# Reading a copper site through its binder, one mutation at a time

A methionine sits in the middle of this site, with a histidine and a second methionine close by. The target is the copper chaperone PCu(A)C from Pseudomonadota, a family that holds copper with just such side chains. The binder is a four-helix miniprotein of 89 residues, and every mutation below is made in it, never in the target. Structures and rankings alike are a prediction model's view of the interface; nothing here has been measured in a lab.

Target sequence: MIRALARPALLGAALLATGLAGCGEAPVLRVDHAYVRLSAVKGNPSAAYFTVHGGPAATRLLSVTSPFVVKSELHASMQHNGAAMMMPERAIDVPAKAELTFAPGGRHAMFYDVNESVKPGGRIPLVFTFADNSRIEVTAPVIAAGDSAPKE

Starting binder sequence: GFDFSDERFSERDKERAGLALIRRMRRGDEKGVRRFYRELRRLVRRVKSRRDRREAYIYLAYLFTADDKEARAVFRQLMRFLRRVLRRQ

Computed backbone of the complex, before any changes:
Amino acid sequence: MIRALARPALLGAALLATGLAGCGEAPVLRVDHAYVRLSAVKGNPSAAYFTVHGGPAATRLLSVTSPFVVKSELHASMQHNGAAMMMPERAIDVPAKAELTFAPGGRHAMFYDVNESVKPGGRIPLVFTFADNSRIEVTAPVIAAGDSAPKE
Amino acid sequence: GFDFSDERFSERDKERAGLALIRRMRRGDEKGVRRFYRELRRLVRRVKSRRDRREAYIYLAYLFTADDKEARAVFRQLMRFLRRVLRRQ
């Protein structure tokens, strides 16, 4: 007498659960976890950090700007002949569905001549411009050089 | 404080100087932090190559916007870079 018939019912339930997990949400090009760390030296450049989430198609991040910032550059820390180098990049590839984290030790946006009205504990508007003509606007918290990164 | 131009400035001296900078930044010691900046900038201005000087200024700018862990690493990288470049010229 074979009780293997209970296994088909269990497999059917597992397949339904697997099917639901496999039908995840469609990817959307978006930016989150953005913050600006002000320089510890007044008048010196500051850094912006953030996470870019790729949408359904590949694109490129062209710029991160703000009306409170005169000039910005995308920077990356790279290895060159066994030595670390920090180089400007004109655009950052964003593959479909990718998660690109701009964090200390990796990539960042360098902000030059940040308006003095931007203070630690405040917020700053940022505009992300992509090669597919998408523009994403976020409002990012501003922290001092000695502060911990925002958790959210 | 620290004599960043001293050719005997060891890896241990770099670590101690990096930690001292971080303590000043956490404390909000604006004068102490600016003194660190000025001393490093004096070294950067001695670099004759425009390309090397631009790279040094990028490190210098980033140093004061990084978190504590990255600031220590960037300080060591900047000092090694400057020593290598200044020795060659």

That central methionine is the target's Met86. In the starting model, the binder's Tyr62 lies against it. The start is the first running best, and each design changes the running best of its moment.

## R35E and Y62E

Arg35, on the binder's helix 2, has no lasting contact with the target. Tyr62, on helix 3, rests against the target's Met86, His108 and Met110, and its side chain hydrogen-bonds to the backbone of Gly105. What happens when both become glutamate?

The design ranks far lower, and the running best stays. The model no longer settles on a placement it trusts, so there are no new contacts to read. Glutamate has no aromatic ring to lay on methionines, which may matter at 62, but the two mutations are not separated.

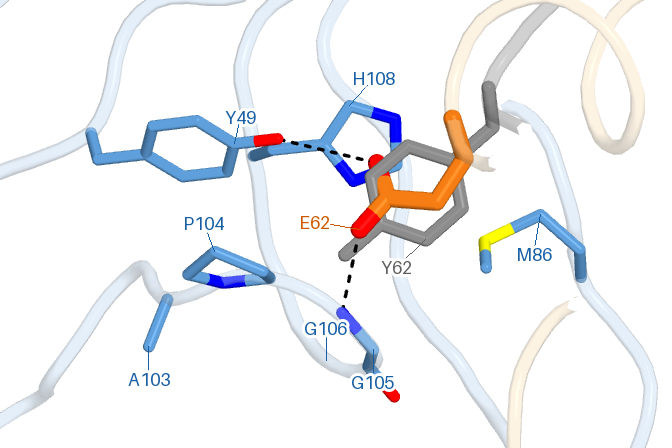
Y62E near the target's Met86, Gly105 and His108, with the old side chain in gray, the new one in orange and the target in blue. Throughout, dashed lines are the polar contacts of just the one model drawn; some don't hold up in repeat predictions, and the text doesn't count them.

## A61F and Y62E

Here Y62E returns with a different partner. Ala61, one residue earlier on helix 3, touches only the target's Pro45. Can a large ring at 61 coexist with the loss of the ring at 62?

The design ranks about level, so the running best is kept. Phe61 reaches the target's Pro45, Ser46, Ala47, His108 and Met110, while Glu62 only grazes Met86. Perhaps the new aromatic surface makes up for the lost one.

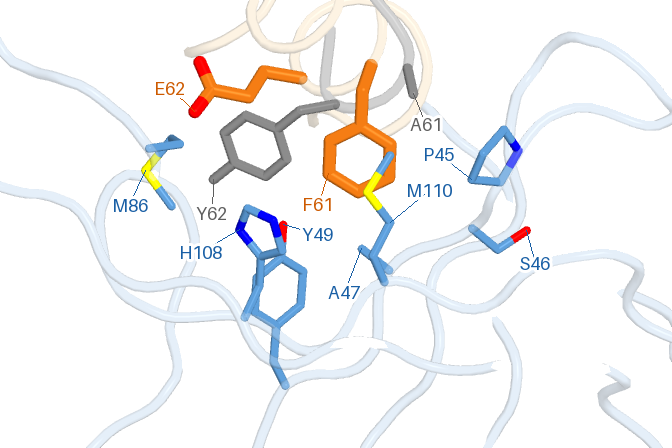
A61F and Y62E near the target's Pro45, Met86, His108 and Met110.

## Q77E

Gln77, on helix 4, just brushes the target's Ala84. Glutamate is almost the same size but carries a negative charge. Does so small a change matter?

It does: the predicted loss is large, and the mutation is dropped. No reliable pose remains. With size nearly constant, the added charge is the natural suspect, though so light a contact does not explain so big a drop.

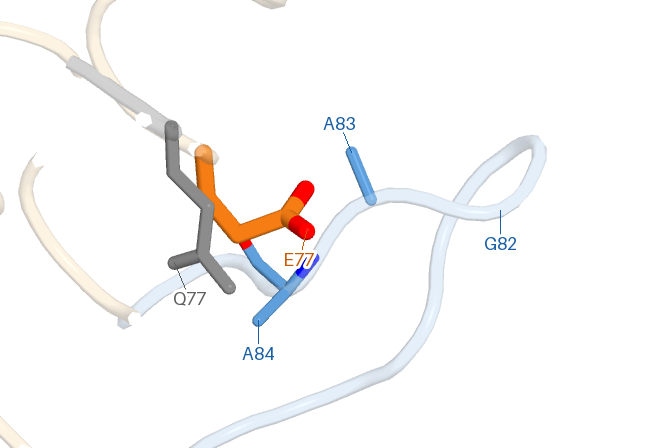
Q77E near the target's Gly82, Ala83 and Ala84.

## A61F and Q77E

Now Q77E is joined by A61F, starting again from Ala61 against the target's Pro45 and Gln77 brushing Ala84. Does the phenylalanine rescue the glutamate?

The modelled interaction is weaker than the running best, which stays in place. The binder shifts on the target. Phe61 touches Pro45, Ala47, Met86, His108 and Met110, but Glu77 loses its contact, and the binder's Tyr59 loses its side-chain hydrogen bond to the backbone of Ala84. An unfavorable charge at 77 would fit both designs that carry it.

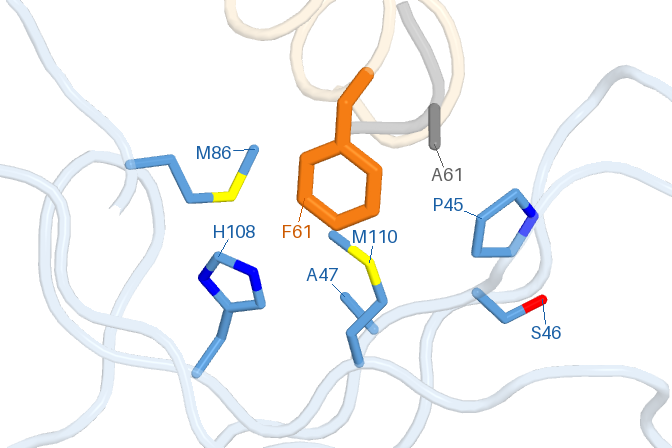
A61F near the target's Pro45, Met86, His108 and Met110.

## K48R and A73K

Lys48 lies in a loop and Ala73 on helix 4, and neither has a lasting contact with the target. One mutation keeps a positive charge; the other adds one. Should the ranking move?

It hardly does, and neither mutation is carried forward. Arg48 and Lys73 also stay clear of the target, which probably accounts for the flat result.

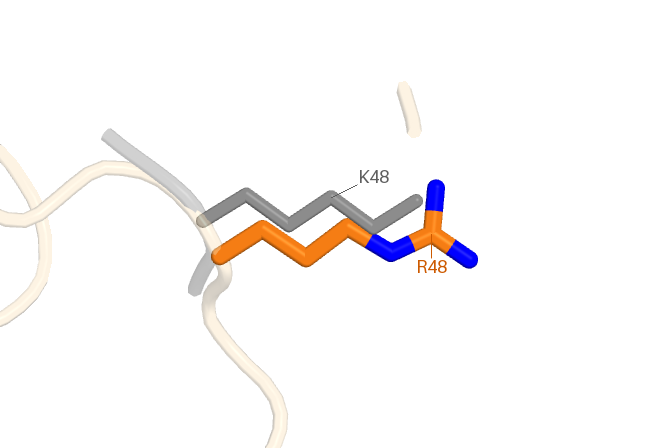
K48R, with no target residue close enough to be drawn.

## M25F and Y37I

Met25, on helix 1, rests against the target's Ala40. Tyr37, on helix 2, covers the target's Val41 and Asn44. Would phenylalanine and isoleucine, both still hydrophobic, serve as well?

The design ranks far lower, and the running best is unchanged. The model gives no dependable placement. Isoleucine lacks tyrosine's ring and hydroxyl, which may leave Val41 and Asn44 poorly covered, but M25F could share the blame.

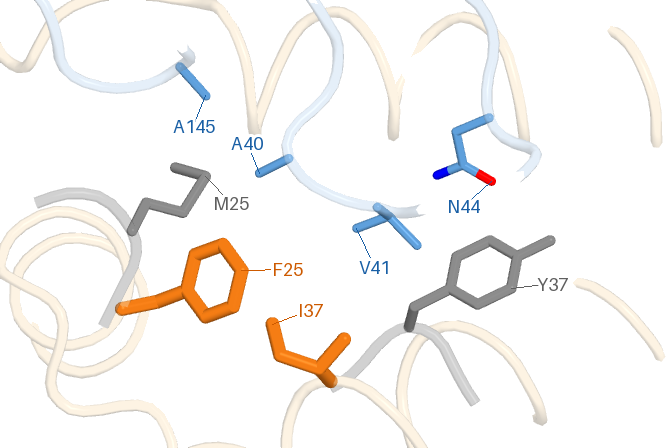
M25F and Y37I near the target's Ala40, Val41 and Asn44.

## Y59D and A66R

Tyr59, on helix 3, hydrogen-bonds through its side chain to the backbone of the target's Ala84. Ala66, in the loop that follows, grazes the target's Arg37 and Tyr49. What do an aspartate and an arginine do here?

Together they bring a large predicted loss, and neither is kept. The pose is no longer credible. Arg66 would put a positive charge near the target's own Arg37, a plausible source of repulsion, though Y59D also removes a ring.

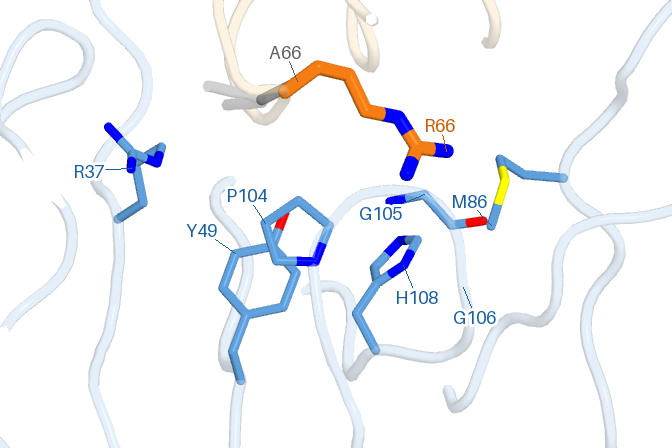
A66R near the target's Arg37, Tyr49 and Pro104.

## F64M and T65W

Phe64, near the end of helix 3, rests against the target's Ala40 and Val41 and shares a backbone-to-backbone hydrogen bond with Ala40. Thr65 lies against Ser39 and Ser46, and its backbone hydrogen-bonds to Arg37 and Tyr49. Is there room for tryptophan at 65?

The prediction falls far below the running best, which stands. No trustworthy pose survives. Tryptophan is much bulkier than threonine and may crowd the spot, but F64M changes the neighbor at the same time.

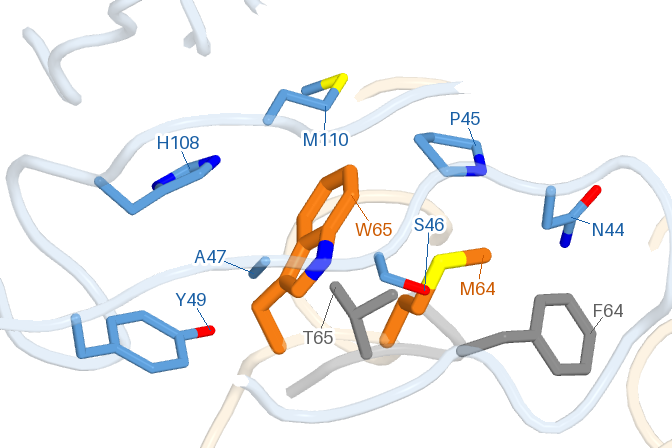
F64M and T65W near the target's Pro45, Ser46, Ala47 and Tyr49.

## E55N and I58L

Glu55, on helix 3, grazes the target's Met85. Ile58, one turn along, rests against Met86 and Pro88. What changes when the first loses its charge and the second only its shape?

This design ranks higher and becomes the new running best. Asn55's side chain hydrogen-bonds to the backbone of Ala84 and Met86 and also covers Met85. Leu58 touches His75 and Met86. The binder's Tyr59 gives up its bond to Ala84's backbone. A short, neutral, polar side chain seems to suit exposed backbone, although the pair is credited jointly.

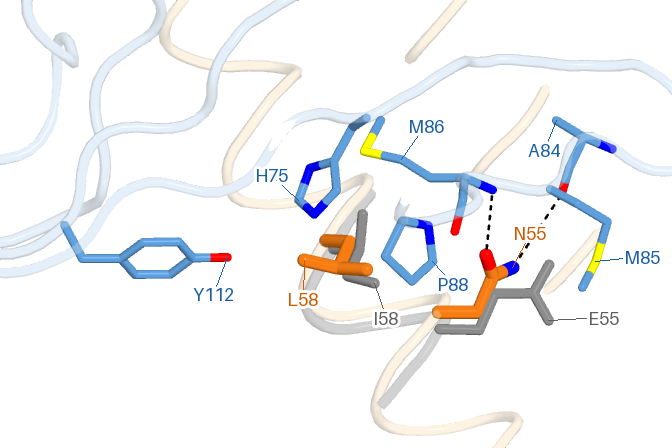
E55N and I58L near the target's His75, Ala84, Met85 and Met86.

## R26E and T65D

Arg26, on helix 1, grazes the target's Gly146. Thr65 still lies against Ser39 and Ser46, with its backbone bonded to Arg37. Could an aspartate profit from that nearby arginine?

Nothing suggests so: the design ranks far lower, and the running best remains. The model finds no convincing pose. Placing a charge where a small neutral side chain sat may be costly, but R26E reverses a charge too, and the cause stays open.

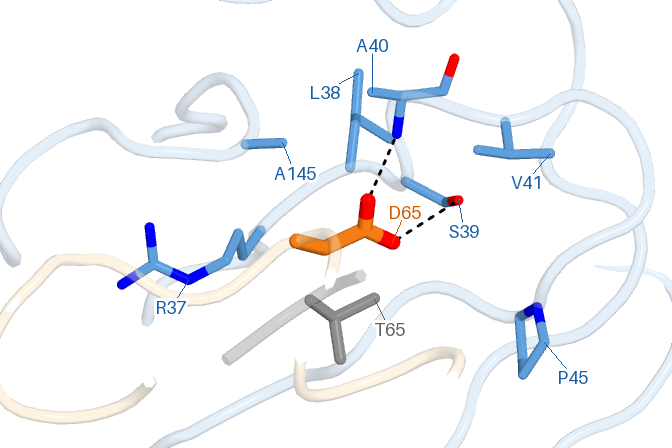
T65D near the target's Arg37, Ser39 and Ala40.

## A66L

Ala66 grazes Arg37 and Tyr49 on the target. This time it becomes leucine, with nothing else altered. Does a larger, uncharged side chain find a use in this loop?

The modelled interaction gets stronger, and A66L joins the running best. Leu66 rests against the target's Pro104. Elsewhere, the binder's Tyr62 regains contact with Met110, Thr65 reaches Ala47 and Gln77 reaches Gln79. Extra hydrophobic surface beside a proline is a likely reason.

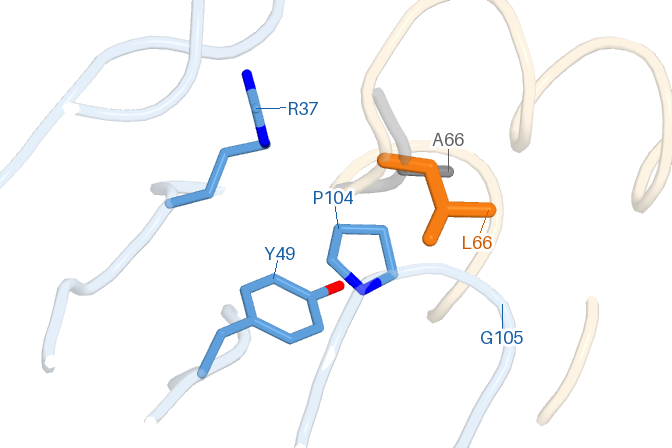
A66L near the target's Arg37, Tyr49, Pro104 and Gly105.

## A61P and F81V

Ala61 still touches only the target's Pro45, and Phe81, on helix 4, grazes Ala84. Can helix 3 take a proline at 61 while 81 shrinks to valine?

The predicted loss is large, and both mutations are set aside. No confident arrangement is left. Proline commonly disrupts helices, so A61P is the stronger suspect, though not a proven one.

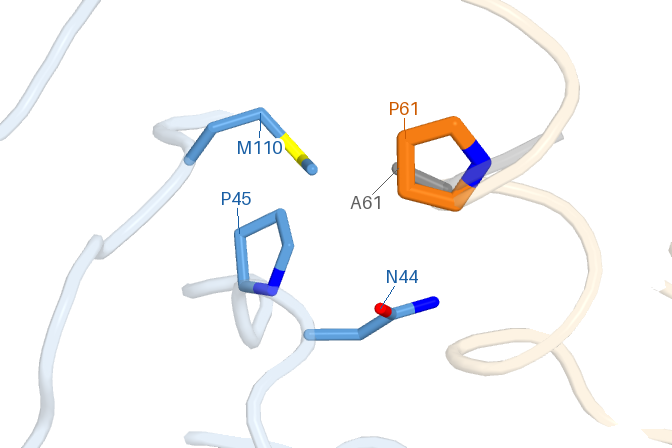
A61P near the target's Asn44, Pro45 and Met110.

## A61L and F64L

Ala61 rests on the target's Pro45, and Phe64 on Ala40 and Val41. Does leucine at both places change the balance?

The ranking is about even, so the running best is retained. Leu61 adds Asn44 to its contact with Pro45. Leu64 keeps its backbone bond to Ala40 but now rests only against Val41. The binder's Glu30 gains contact with Lys42, while Asp67 loses Pro104. A modest gain at 61 may be offsetting a loss at 64.

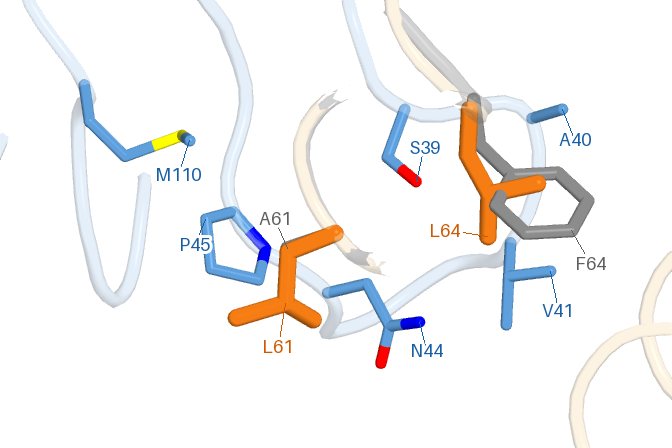
A61L and F64L near the target's Ala40, Val41, Asn44 and Pro45.

## A61E and E70R

Ala61 meets Pro45 as before. Glu70, on helix 4, rests against the target's Pro104 and Gly105. What if the negative charge moves to 61 and a positive one replaces it at 70?

The design ranks lower, and the running best holds. Arg70 keeps both contacts and adds a side-chain hydrogen bond to Pro104's backbone, while Glu61 still touches Pro45. However, the binder's Asn55 loses its bond to Ala84's backbone, and Thr65 loses its bond to Arg37. A charge against proline may be a poor match, but the pair leaves this unsettled.

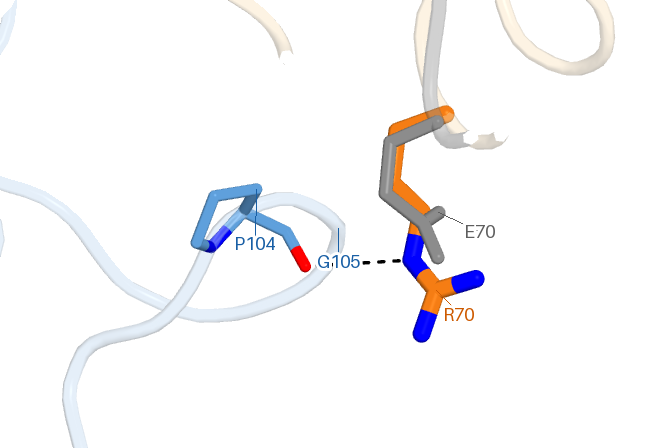
E70R near the target's Pro104 and Gly105.

## A61F and V85A

Phenylalanine comes back at 61, where alanine touches the target's Pro45. Val85, on helix 4, makes no lasting contact and becomes alanine. Does the ring help when Tyr62 and Gln77 are left intact?

There is a predicted gain, and both mutations enter the running best. Phe61 covers Asn44, Pro45 and Met110, while Ala85 remains clear of the target. Tyr62 loses Met110 and Gln77 loses Gln79. The broad aromatic surface at 61 is the likelier contributor, though V85A is not tested apart.

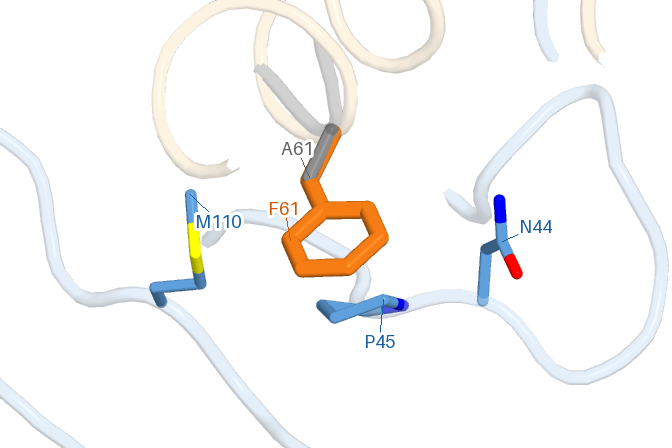
A61F near the target's Asn44, Pro45 and Met110.

## F64L

Phe64 still rests on the target's Ala40 and Val41. Leucine was level here alongside A61L; how does it do alone, with Phe61 next door?

It ranks lower, and Phe64 stays. Leu64 keeps the backbone bond to Ala40 but loses its side-chain contact there, and the binder's Asn55 loses Met85. The smaller, non-aromatic side chain probably covers less of the target.

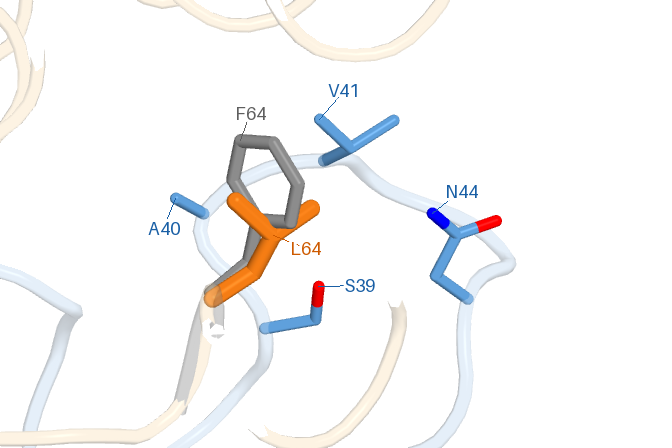
F64L near the target's Ser39, Ala40, Val41 and Asn44.

## R80A

Arg80, on helix 4, has no lasting contact with the target. Does removing its charge and length matter?

The ranking barely moves, and the running best is kept. Ala80 makes no contact either, consistent with a position outside the interface.

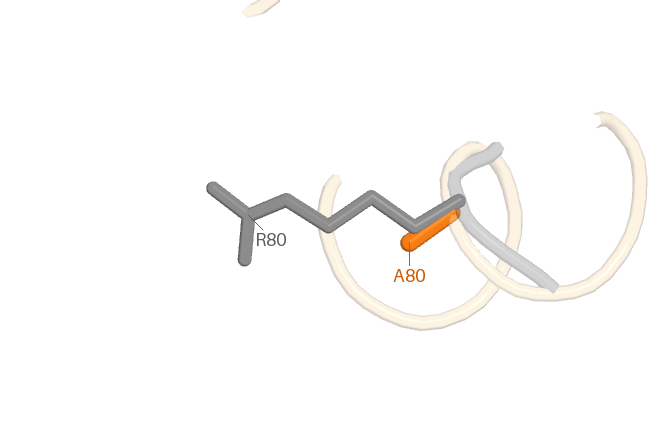
R80A, with no target residue close enough to be drawn.

## The design that stands

The overall best is the running best reached with A61F and V85A. It carries E55N, I58L, A61F, A66L and V85A, and it ranks far higher than the start, with a confidently predicted interface.

Final binder sequence: GFDFSDERFSERDKERAGLALIRRMRRGDEKGVRRFYRELRRLVRRVKSRRDRRNAYLYLFYLFTLDDKEARAVFRQLMRFLRRALRRQ

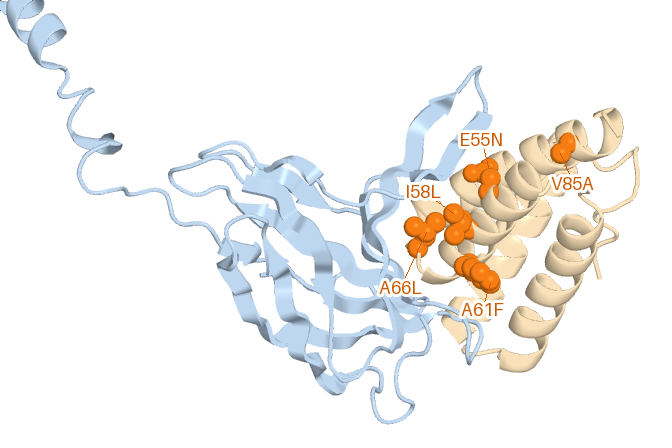
The whole final complex, with the target in pale blue, the binder in pale orange and the side chains that differ from the start as orange spheres.

## What this target wants from a binder

The predictions favor a helix 3 that lays hydrophobic and aromatic side chains across the target's methionine-rich face. Tyr62 covers Met86 and His108, and Leu58 adds to the cover on Met86. The case for Tyr62 rests mostly on its contacts, since Y62E fails beside R35E but holds level beside A61F. At 61, a large ring looks useful against Asn44, Pro45 and Met110, while glutamate and proline appear only in designs that rank lower.

Around this center, the needs differ. Position 55 appears to want a short, neutral, polar side chain that can bond to the target's backbone, though it was changed only together with 58. Position 64 favors phenylalanine over leucine against Ala40 and Val41. Position 65 seems to prefer something small and uncharged, as both tryptophan and aspartate accompany large losses. Position 66 gains from leucine beside Pro104, the clearest single improvement. Met25 and Tyr37 are best left alone until they are tested separately.

The firmest warning concerns 77: keep the neutral glutamine, because glutamate alone brings a large predicted loss. More broadly, the predictions advise against new charges facing this surface and against proline within helix 3. Positions 48, 73 and 80, away from the target, look free to vary, but changing them offers no predicted gain.